# Refining a minibinder against a PepSY domain-containing protein

The target is a PepSY domain-containing protein from Planctomycetota.

Target sequence: MKRIIATAAVCTIGLSTAWALKPHNHEGHDAEATKMKLSNAPTAVQTAIKSAAGSATVTDVEKETEDGFTLYEAAWKVGDVDHEVNVNEAGEVMETEMSVSGDAVPAAVQAAAMKHLLKGATAEFEKKMVVLYEIEAMVDGKEVELLVDPSGRVVELEADDDHEDDDDDDDDDGDKD

Starting binder, the first template: MIIIYPKELRILLYKLQYKNKKNNSSGEFPVKEKDKGKYIEKIFVYYDLEEDVFYLIKIYYPK

A model of the two together, with the target as the first chain:
Amino acid sequence: MKRIIATAAVCTIGLSTAWALKPHNHEGHDAEATKMKLSNAPTAVQTAIKSAAGSATVTDVEKETEDGFTLYEAAWKVGDVDHEVNVNEAGEVMETEMSVSGDAVPAAVQAAAMKHLLKGATAEFEKKMVVLYEIEAMVDGKEVELLVDPSGRVVELEADDDHEDDDDDDDDDGDKD
Amino acid sequence: MIIIYPKELRILLYKLQYKNKKNNSSGEFPVKEKDKGKYIEKIFVYYDLEEDVFYLIKIYYPK
């Protein structure tokens, strides 16, 4: 398991749970990405991207602001493989991506794609890692699970109001085992 | 350039990883967006438990 963060005692935060539920329009007009030189990015970003790229040279990045959070995206090639990394202003990795050939993906992935290829589609395959933290907190007296990215942005708030653990009857009927 | 995926896709990725820690899992995310001058119709997402990574399949139909 890549990341499971044990309980962090986060005081009640007035975070909006509606953030994850709001419809949002991302068609055509919210591309706020700005190309800029890596040398003009924050020092922590430069360090993180150079570290991720290794011996590859990265001279430009895409800066994007979403919901008041700023991300920097860099892309490079190693041979025929495309790589990407997204970092925040502190240089913490948010996501990594790399292209993969259809021959190098698991058989289940190939089979899923084949149905579409047979209909005349084309497919591109990517391998992706995403960094998220799970935090258990109390919000208004309820225990909730917060899913946050490295910038502290709440990705999903999952309330533990499944306190109706209604297993007192189902477990009594459990003759299976 | 690849646009950062919508928040809803990131939530799907996390749920596949977090909720199905015992088995590989998969889902689909319908998208009506232009990417690289092509029309994406859906993204198929597969979580590989052994590698602890996602495989994304961007399906492009000609139109």

Every structure here is predicted, and every binding outcome is inferred from those predictions rather than measured.

## Step 1

Binder Leu13 rests on target Lys128 and Lys42 on target His116, while Tyr5 has no steady partner. Do Tyr5His, Leu13Ile and Lys42Glu give the target a stronger partner?

No, an equivalent one is predicted, so the template stays. In a different pose, Ile13 touches target Lys128 and Val130, while His5 and Glu42 make no lasting contact. Gain and loss may cancel.

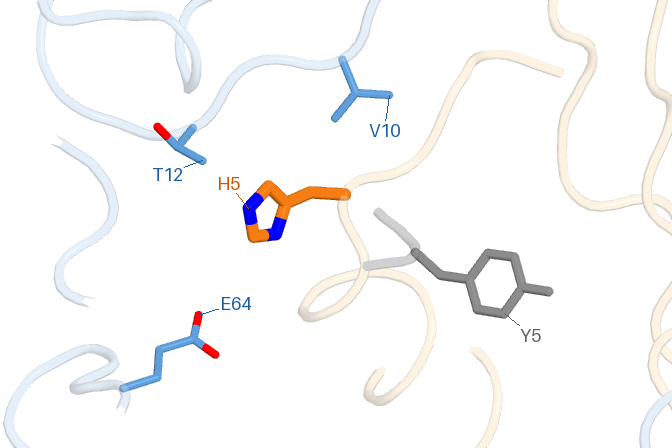
Tyr5His near target Val10, Thr12 and Glu64, with the old binder overlaid on the new pose (old side chain gray, new orange, target blue). In every panel, a dashed line is a polar contact in that particular model; the text counts only contacts that most of the models share.

## Step 2

Binder Tyr55, on strand 3, lies against target Val105, Pro106, Val109 and Lys127; binder Tyr5 and Glu33 lack steady contacts. How do Tyr5Asn, Glu33Asn and Tyr55Ile affect binding?

Predicted strength decreases, and the swaps are dropped. No reliable pose emerges. Losing Tyr55 is the likeliest cause, since it alone engages the target in the template.

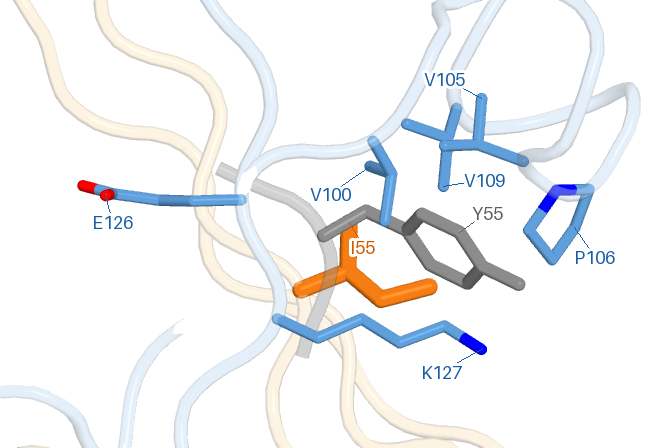
Tyr55Ile with target Val105, Pro106, Val109 and Lys127.

## Step 3

Tyr55Met alone replaces the ring on that same, largely nonpolar patch. Does binding drop?

Yes, predicted binding drops, and the template stays. The pose is again uncertain, suggesting that a flexible hydrophobic chain cannot stand in for tyrosine's broad ring.

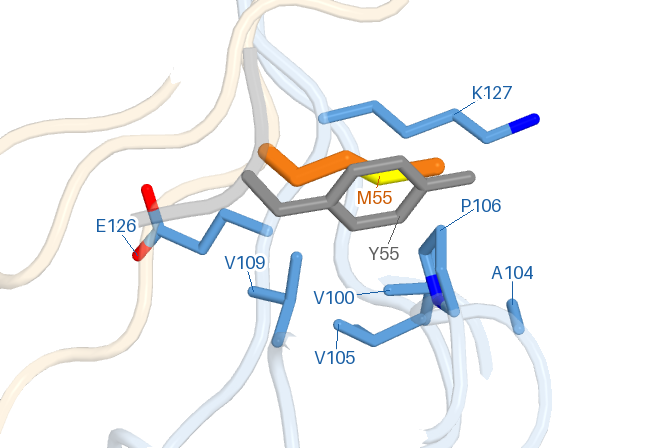
Tyr55Met with target Val105, Pro106, Val109 and Lys127.

## Step 4

On the binder's strands, Phe44 touches target Ala112, Val53 target Lys127, and Ile57 target Val109, Ala113 and Phe125. Do Phe44Met, Val53Ser and Ile57Val make a stronger partner?

No, the modelled partner is about equal and is not kept. Ser53 still meets target Lys127, and Val57 retains only target Phe125. Met44 spreads across target Ala112, Ala113 and His116, perhaps compensating.

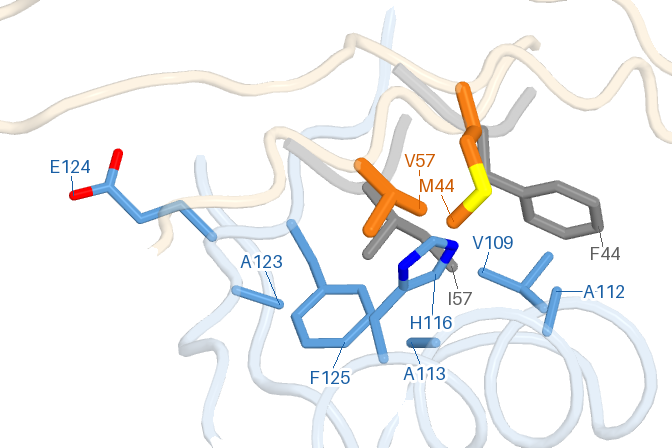
Ile57Val and Phe44Met with target Ala112, Ala113, His116 and Phe125.

## Step 5

Pro6, in the binder's helix, just grazes target His24. What does Pro6Glu do to binding strength?

Computed strength is essentially unaffected, so the template stands. Glu6 sits near the like charges of target Glu64 and Glu95. A new salt bridge from binder Arg10 to target Asp149 may offset the repulsion.

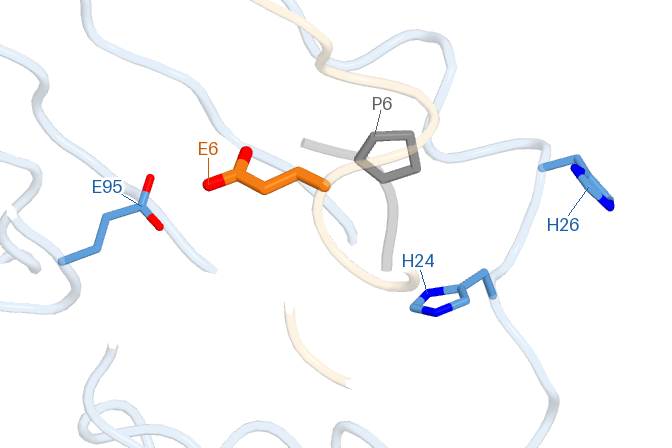
Pro6Glu with target His24, His26 and Glu95.

## Step 6

Binder Tyr18, in the helix, hydrogen-bonds to target Glu134 and Glu145; binder Tyr5 and Glu28 have no steady partners. With Tyr5Asn, Tyr18His and Glu28Met, does binding drop?

No, predicted binding climbs sharply, and this becomes the template. His18 lies on target Leu147 and Leu157, Met28 on strand 1 reaches target Ala112, and Asn5 stays free. As the pose shifts, binder Leu13 and Tyr14 gain target Val130, and Arg10 pairs with target Glu66. Added nonpolar packing plausibly helps, though no single swap can take the credit.

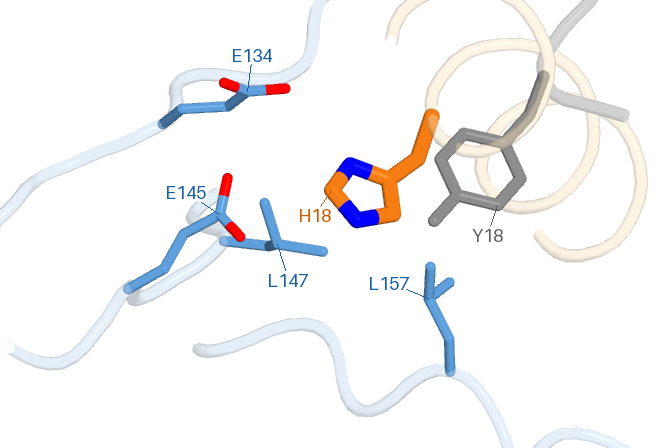
Tyr18His with target Glu134, Glu145, Leu147 and Leu157.

## Step 7

Binder Tyr14 covers target Val130, Val131, Leu132 and Val155 and hydrogen-bonds to the Val131 backbone. Binder Arg10 pairs with target Glu66, and Asn5 is free. What is the impact of Asn5Ser, Arg10Lys and Tyr14Ala?

Predicted strength decreases greatly, and the template stays. Ser5 is free, Lys10 pairs with target Asp149, and Ala14 touches only target Leu147. Alanine is probably too small to cover the hydrophobic surface, though the other swaps may contribute.

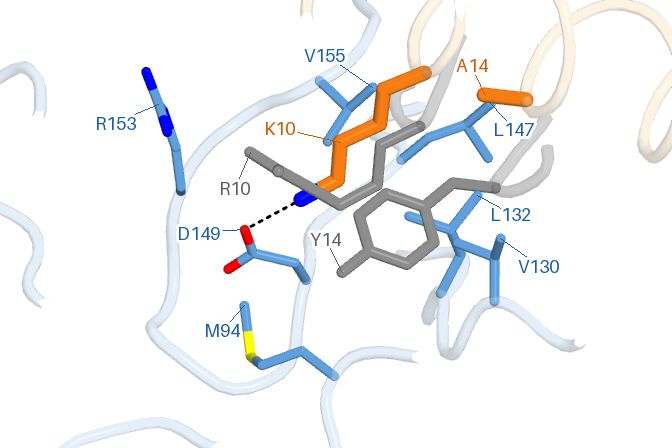
Tyr14Ala and Arg10Lys with target Val130, Leu132, Leu147 and Asp149.

## Step 8

Binder Arg10 and Glu51 form salt bridges with target Glu66 and Lys127 respectively, while binder Lys36 has no steady contact. Does binding drop with Arg10Tyr, Lys36Arg and Glu51Ser?

Yes, steeply in the prediction, so none is kept. Tyr10 hydrogen-bonds to target Glu95 and touches target Val130, while loop residues Arg36 and Ser51 hold nothing. The lost charge pairs may explain the fall.

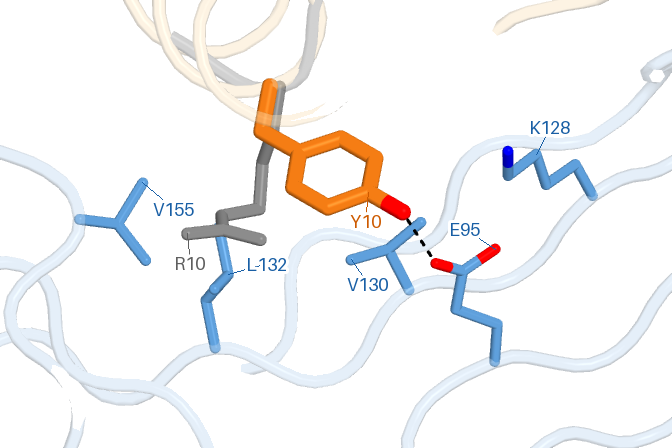
Arg10Tyr with target Glu95 and Val130, the old binder overlaid on the new pose.

## Step 9

Binder Tyr60, on strand 3, shares a backbone hydrogen bond with target Thr122, and both touches and hydrogen-bonds to target Glu124. Does Tyr60Lys give a stronger partner?

Yes, a stronger one is predicted, and it becomes the template. Lys60 keeps the backbone bond but makes no steady salt bridge with target Glu124. The benefit may come from the shifted pose, where binder Met28, Tyr46 and Ile57 gain target His116, Ala112 and Ala113 respectively, although other contacts are lost.

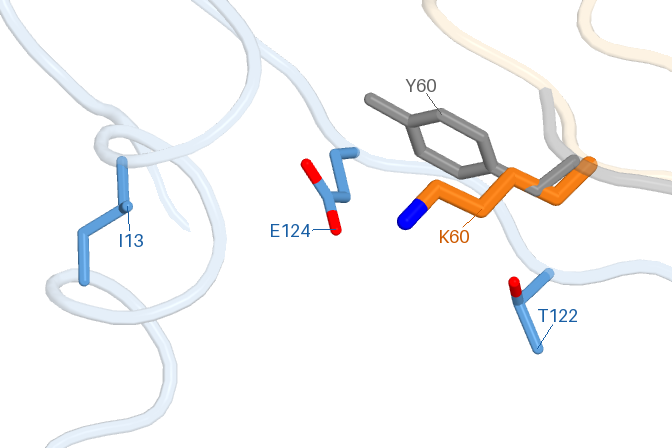
Tyr60Lys with target Thr122 and Glu124.

## Step 10

Gln17, in the binder's helix, hydrogen-bonds to the backbone of target Val130. How does Gln17Tyr affect binding?

Computed strength decreases sharply, so Gln17 stays. Tyr17 finds no stable partner, and binder Leu13 and Tyr14 slip off target Val130. The glutamine amide seems to hold the helix in position.

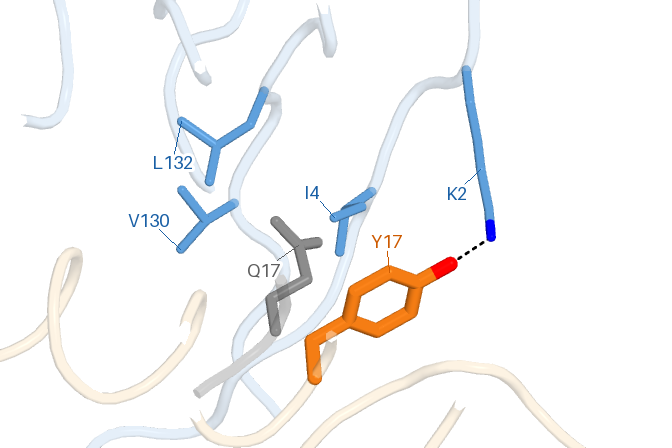
Gln17Tyr with target Val130 and Leu132.

## Step 11

Binder Lys15 touches target Leu157, and Gln17 bonds to target Val130. Binder Leu56 rests on target Trp19 and Lys128 and pairs backbones with target Glu126. Does binding drop with Lys15Arg, Gln17Trp and Leu56Phe?

Yes, modelled binding drops heavily, and the template stands. Arg15 disengages, Trp17 meets target Cys11, and Phe56 keeps its backbone bond but moves to target Ser16 and Thr17. Salt bridges to target Glu66 and Asp67 vanish. Losing the Gln17 bond may again be much of the cause.

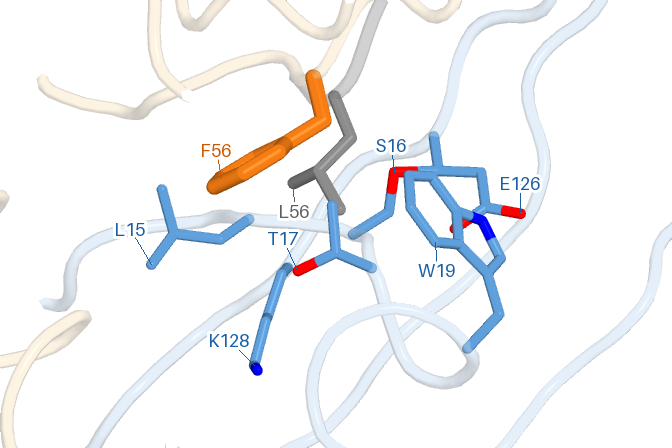
Leu56Phe with target Ser16, Thr17, Trp19, Glu126 and Lys128.

## Step 12

Binder Ile59, on strand 3, nestles against target His116 and Leu117. Does Ile59Leu make a stronger partner?

No, a much weaker one is predicted, so Ile59 stays. Leu59 trades target Leu117 for Ala123, and binder Met28 and Tyr46 lose target Ala112. Since the two side chains are isomers, shape probably matters here, with isoleucine branching closer to the backbone.

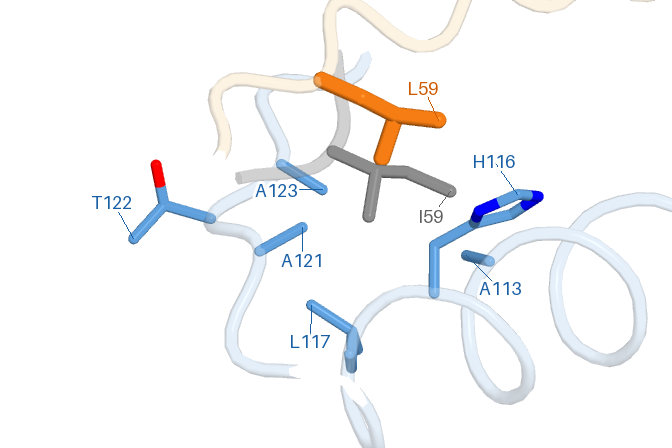
Ile59Leu with target His116, Leu117 and Ala123.

## Step 13

In the binder's helix, Leu9 has no steady contact, Ile11 brushes target Val155, and Lys15 leans on target Leu157. What do Leu9Ile, Ile11Gln and Lys15Ala do to binding?

Predicted strength decreases greatly, and the swaps are discarded. Ile9 grazes target Val155, while Gln11 and Ala15 hold nothing. Binder Tyr14 and Gln17 lose their bonds to the target backbone, suggesting that peripheral residues help seat the helix.

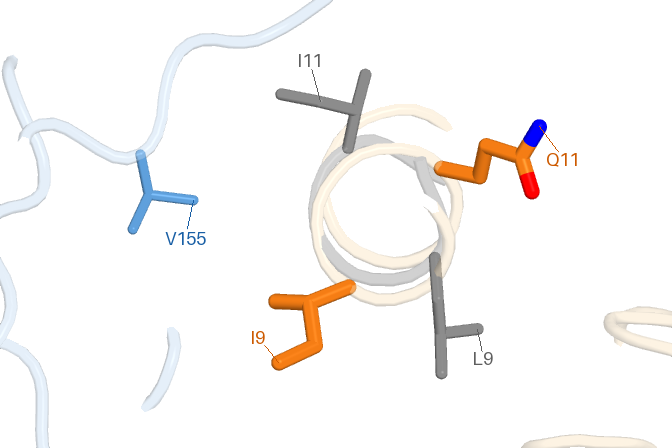
Leu9Ile and Ile11Gln with target Val155, the old binder overlaid on the new pose.

## Step 14

Binder Phe54 pairs backbones with target Lys128 and touches target Val130. Binder Tyr55 covers the patch around target Pro106, and Ile57 meets target Ala113 and Phe125. Does binding drop with Phe54Trp, Tyr55Gln and Ile57Lys?

Yes, computed binding drops sharply, and the template stays. The variant cannot be placed with confidence. Polar and charged side chains likely suit this nonpolar surface poorly.

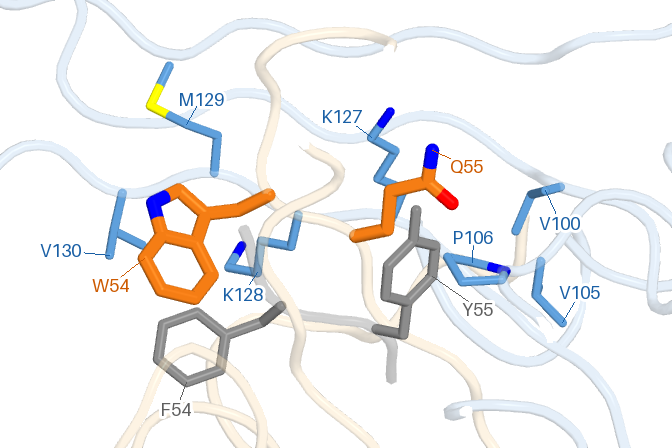
Phe54Trp and Tyr55Gln overlaid on the template's pose, with target Val105, Pro106, Lys128 and Val130.

## Step 15

Binder Lys7 touches target Glu66 and pairs with target Asp67, Tyr46 covers target Ala108, Val109 and Ala112, and binder Glu51 pairs with target Lys127. Do Lys7Ile, Tyr46Met and Glu51Asp give a stronger partner?

No, a far weaker one is predicted and is not kept. Met46 retains the same neighbours, but Ile7 touches only target Glu66, and the shorter Asp51 disengages. The missing salt bridges are a plausible cause.

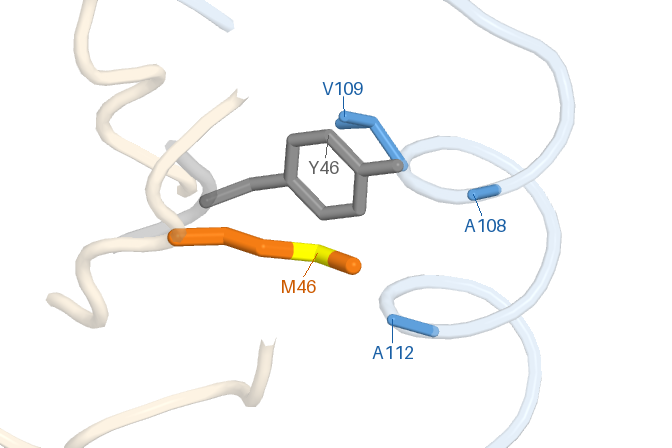
Tyr46Met with target Ala108, Val109 and Ala112.

## Step 16

Binder Tyr14 bonds to target Val131 and covers its surroundings, Tyr55 lies on the patch around target Pro106, and Ile57 meets target Ala113 and Phe125. How do Tyr14Val, Tyr55Glu and Ile57Leu affect binding?

Predicted strength decreases steeply, and the template stands. Val14 loses the hydrogen bond, Glu55 gives up target Val105 and Val109, and Leu57 adds target Ala112. Removing both rings probably outweighs that addition.

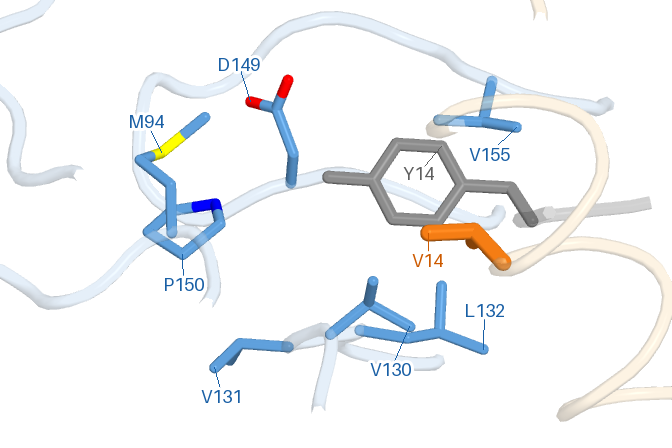
Tyr14Val with target Val130, Val131, Leu132 and Val155.

## What this target wants

The best design comes from step 9 and carries Tyr5Asn, Tyr18His, Glu28Met and Tyr60Lys. Its interface is confidently modelled, and it is predicted to bind far better than the start.

Final sequence: MIIINPKELRILLYKLQHKNKKNNSSGMFPVKEKDKGKYIEKIFVYYDLEEDVFYLIKIKYPK

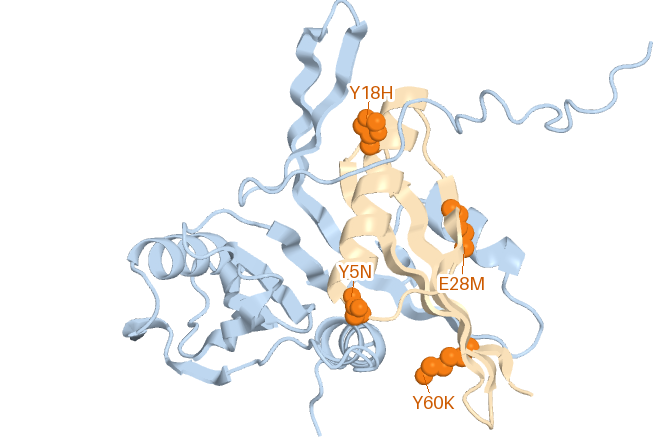
The final complex, with the target pale blue, the binder pale orange and the changed side chains as orange spheres.

The predictions favor a binder strand whose positions 54, 56, 58 and 60 pair backbones with target Lys128, Glu126, Glu124 and Thr122. Between them, they favor tyrosine at 55, a branched hydrophobic residue at 57 and isoleucine at 59. Lysine outperforms tyrosine at 60, and binder Met28 and Tyr46 add packing around target Ala112.

On the binder's helix, they favor Tyr14 and Gln17, which hydrogen-bond to the target backbone, with His18 resting on the target's leucines. Binder Lys7, Arg10 and Glu51 supply charges opposite to target Asp67, Glu66 and Lys127, though their value is inferred only from combined swaps.

They disfavor removing the rings at binder positions 14 and 55, placing aromatics at 17, using leucine at 59 or breaking those salt bridges.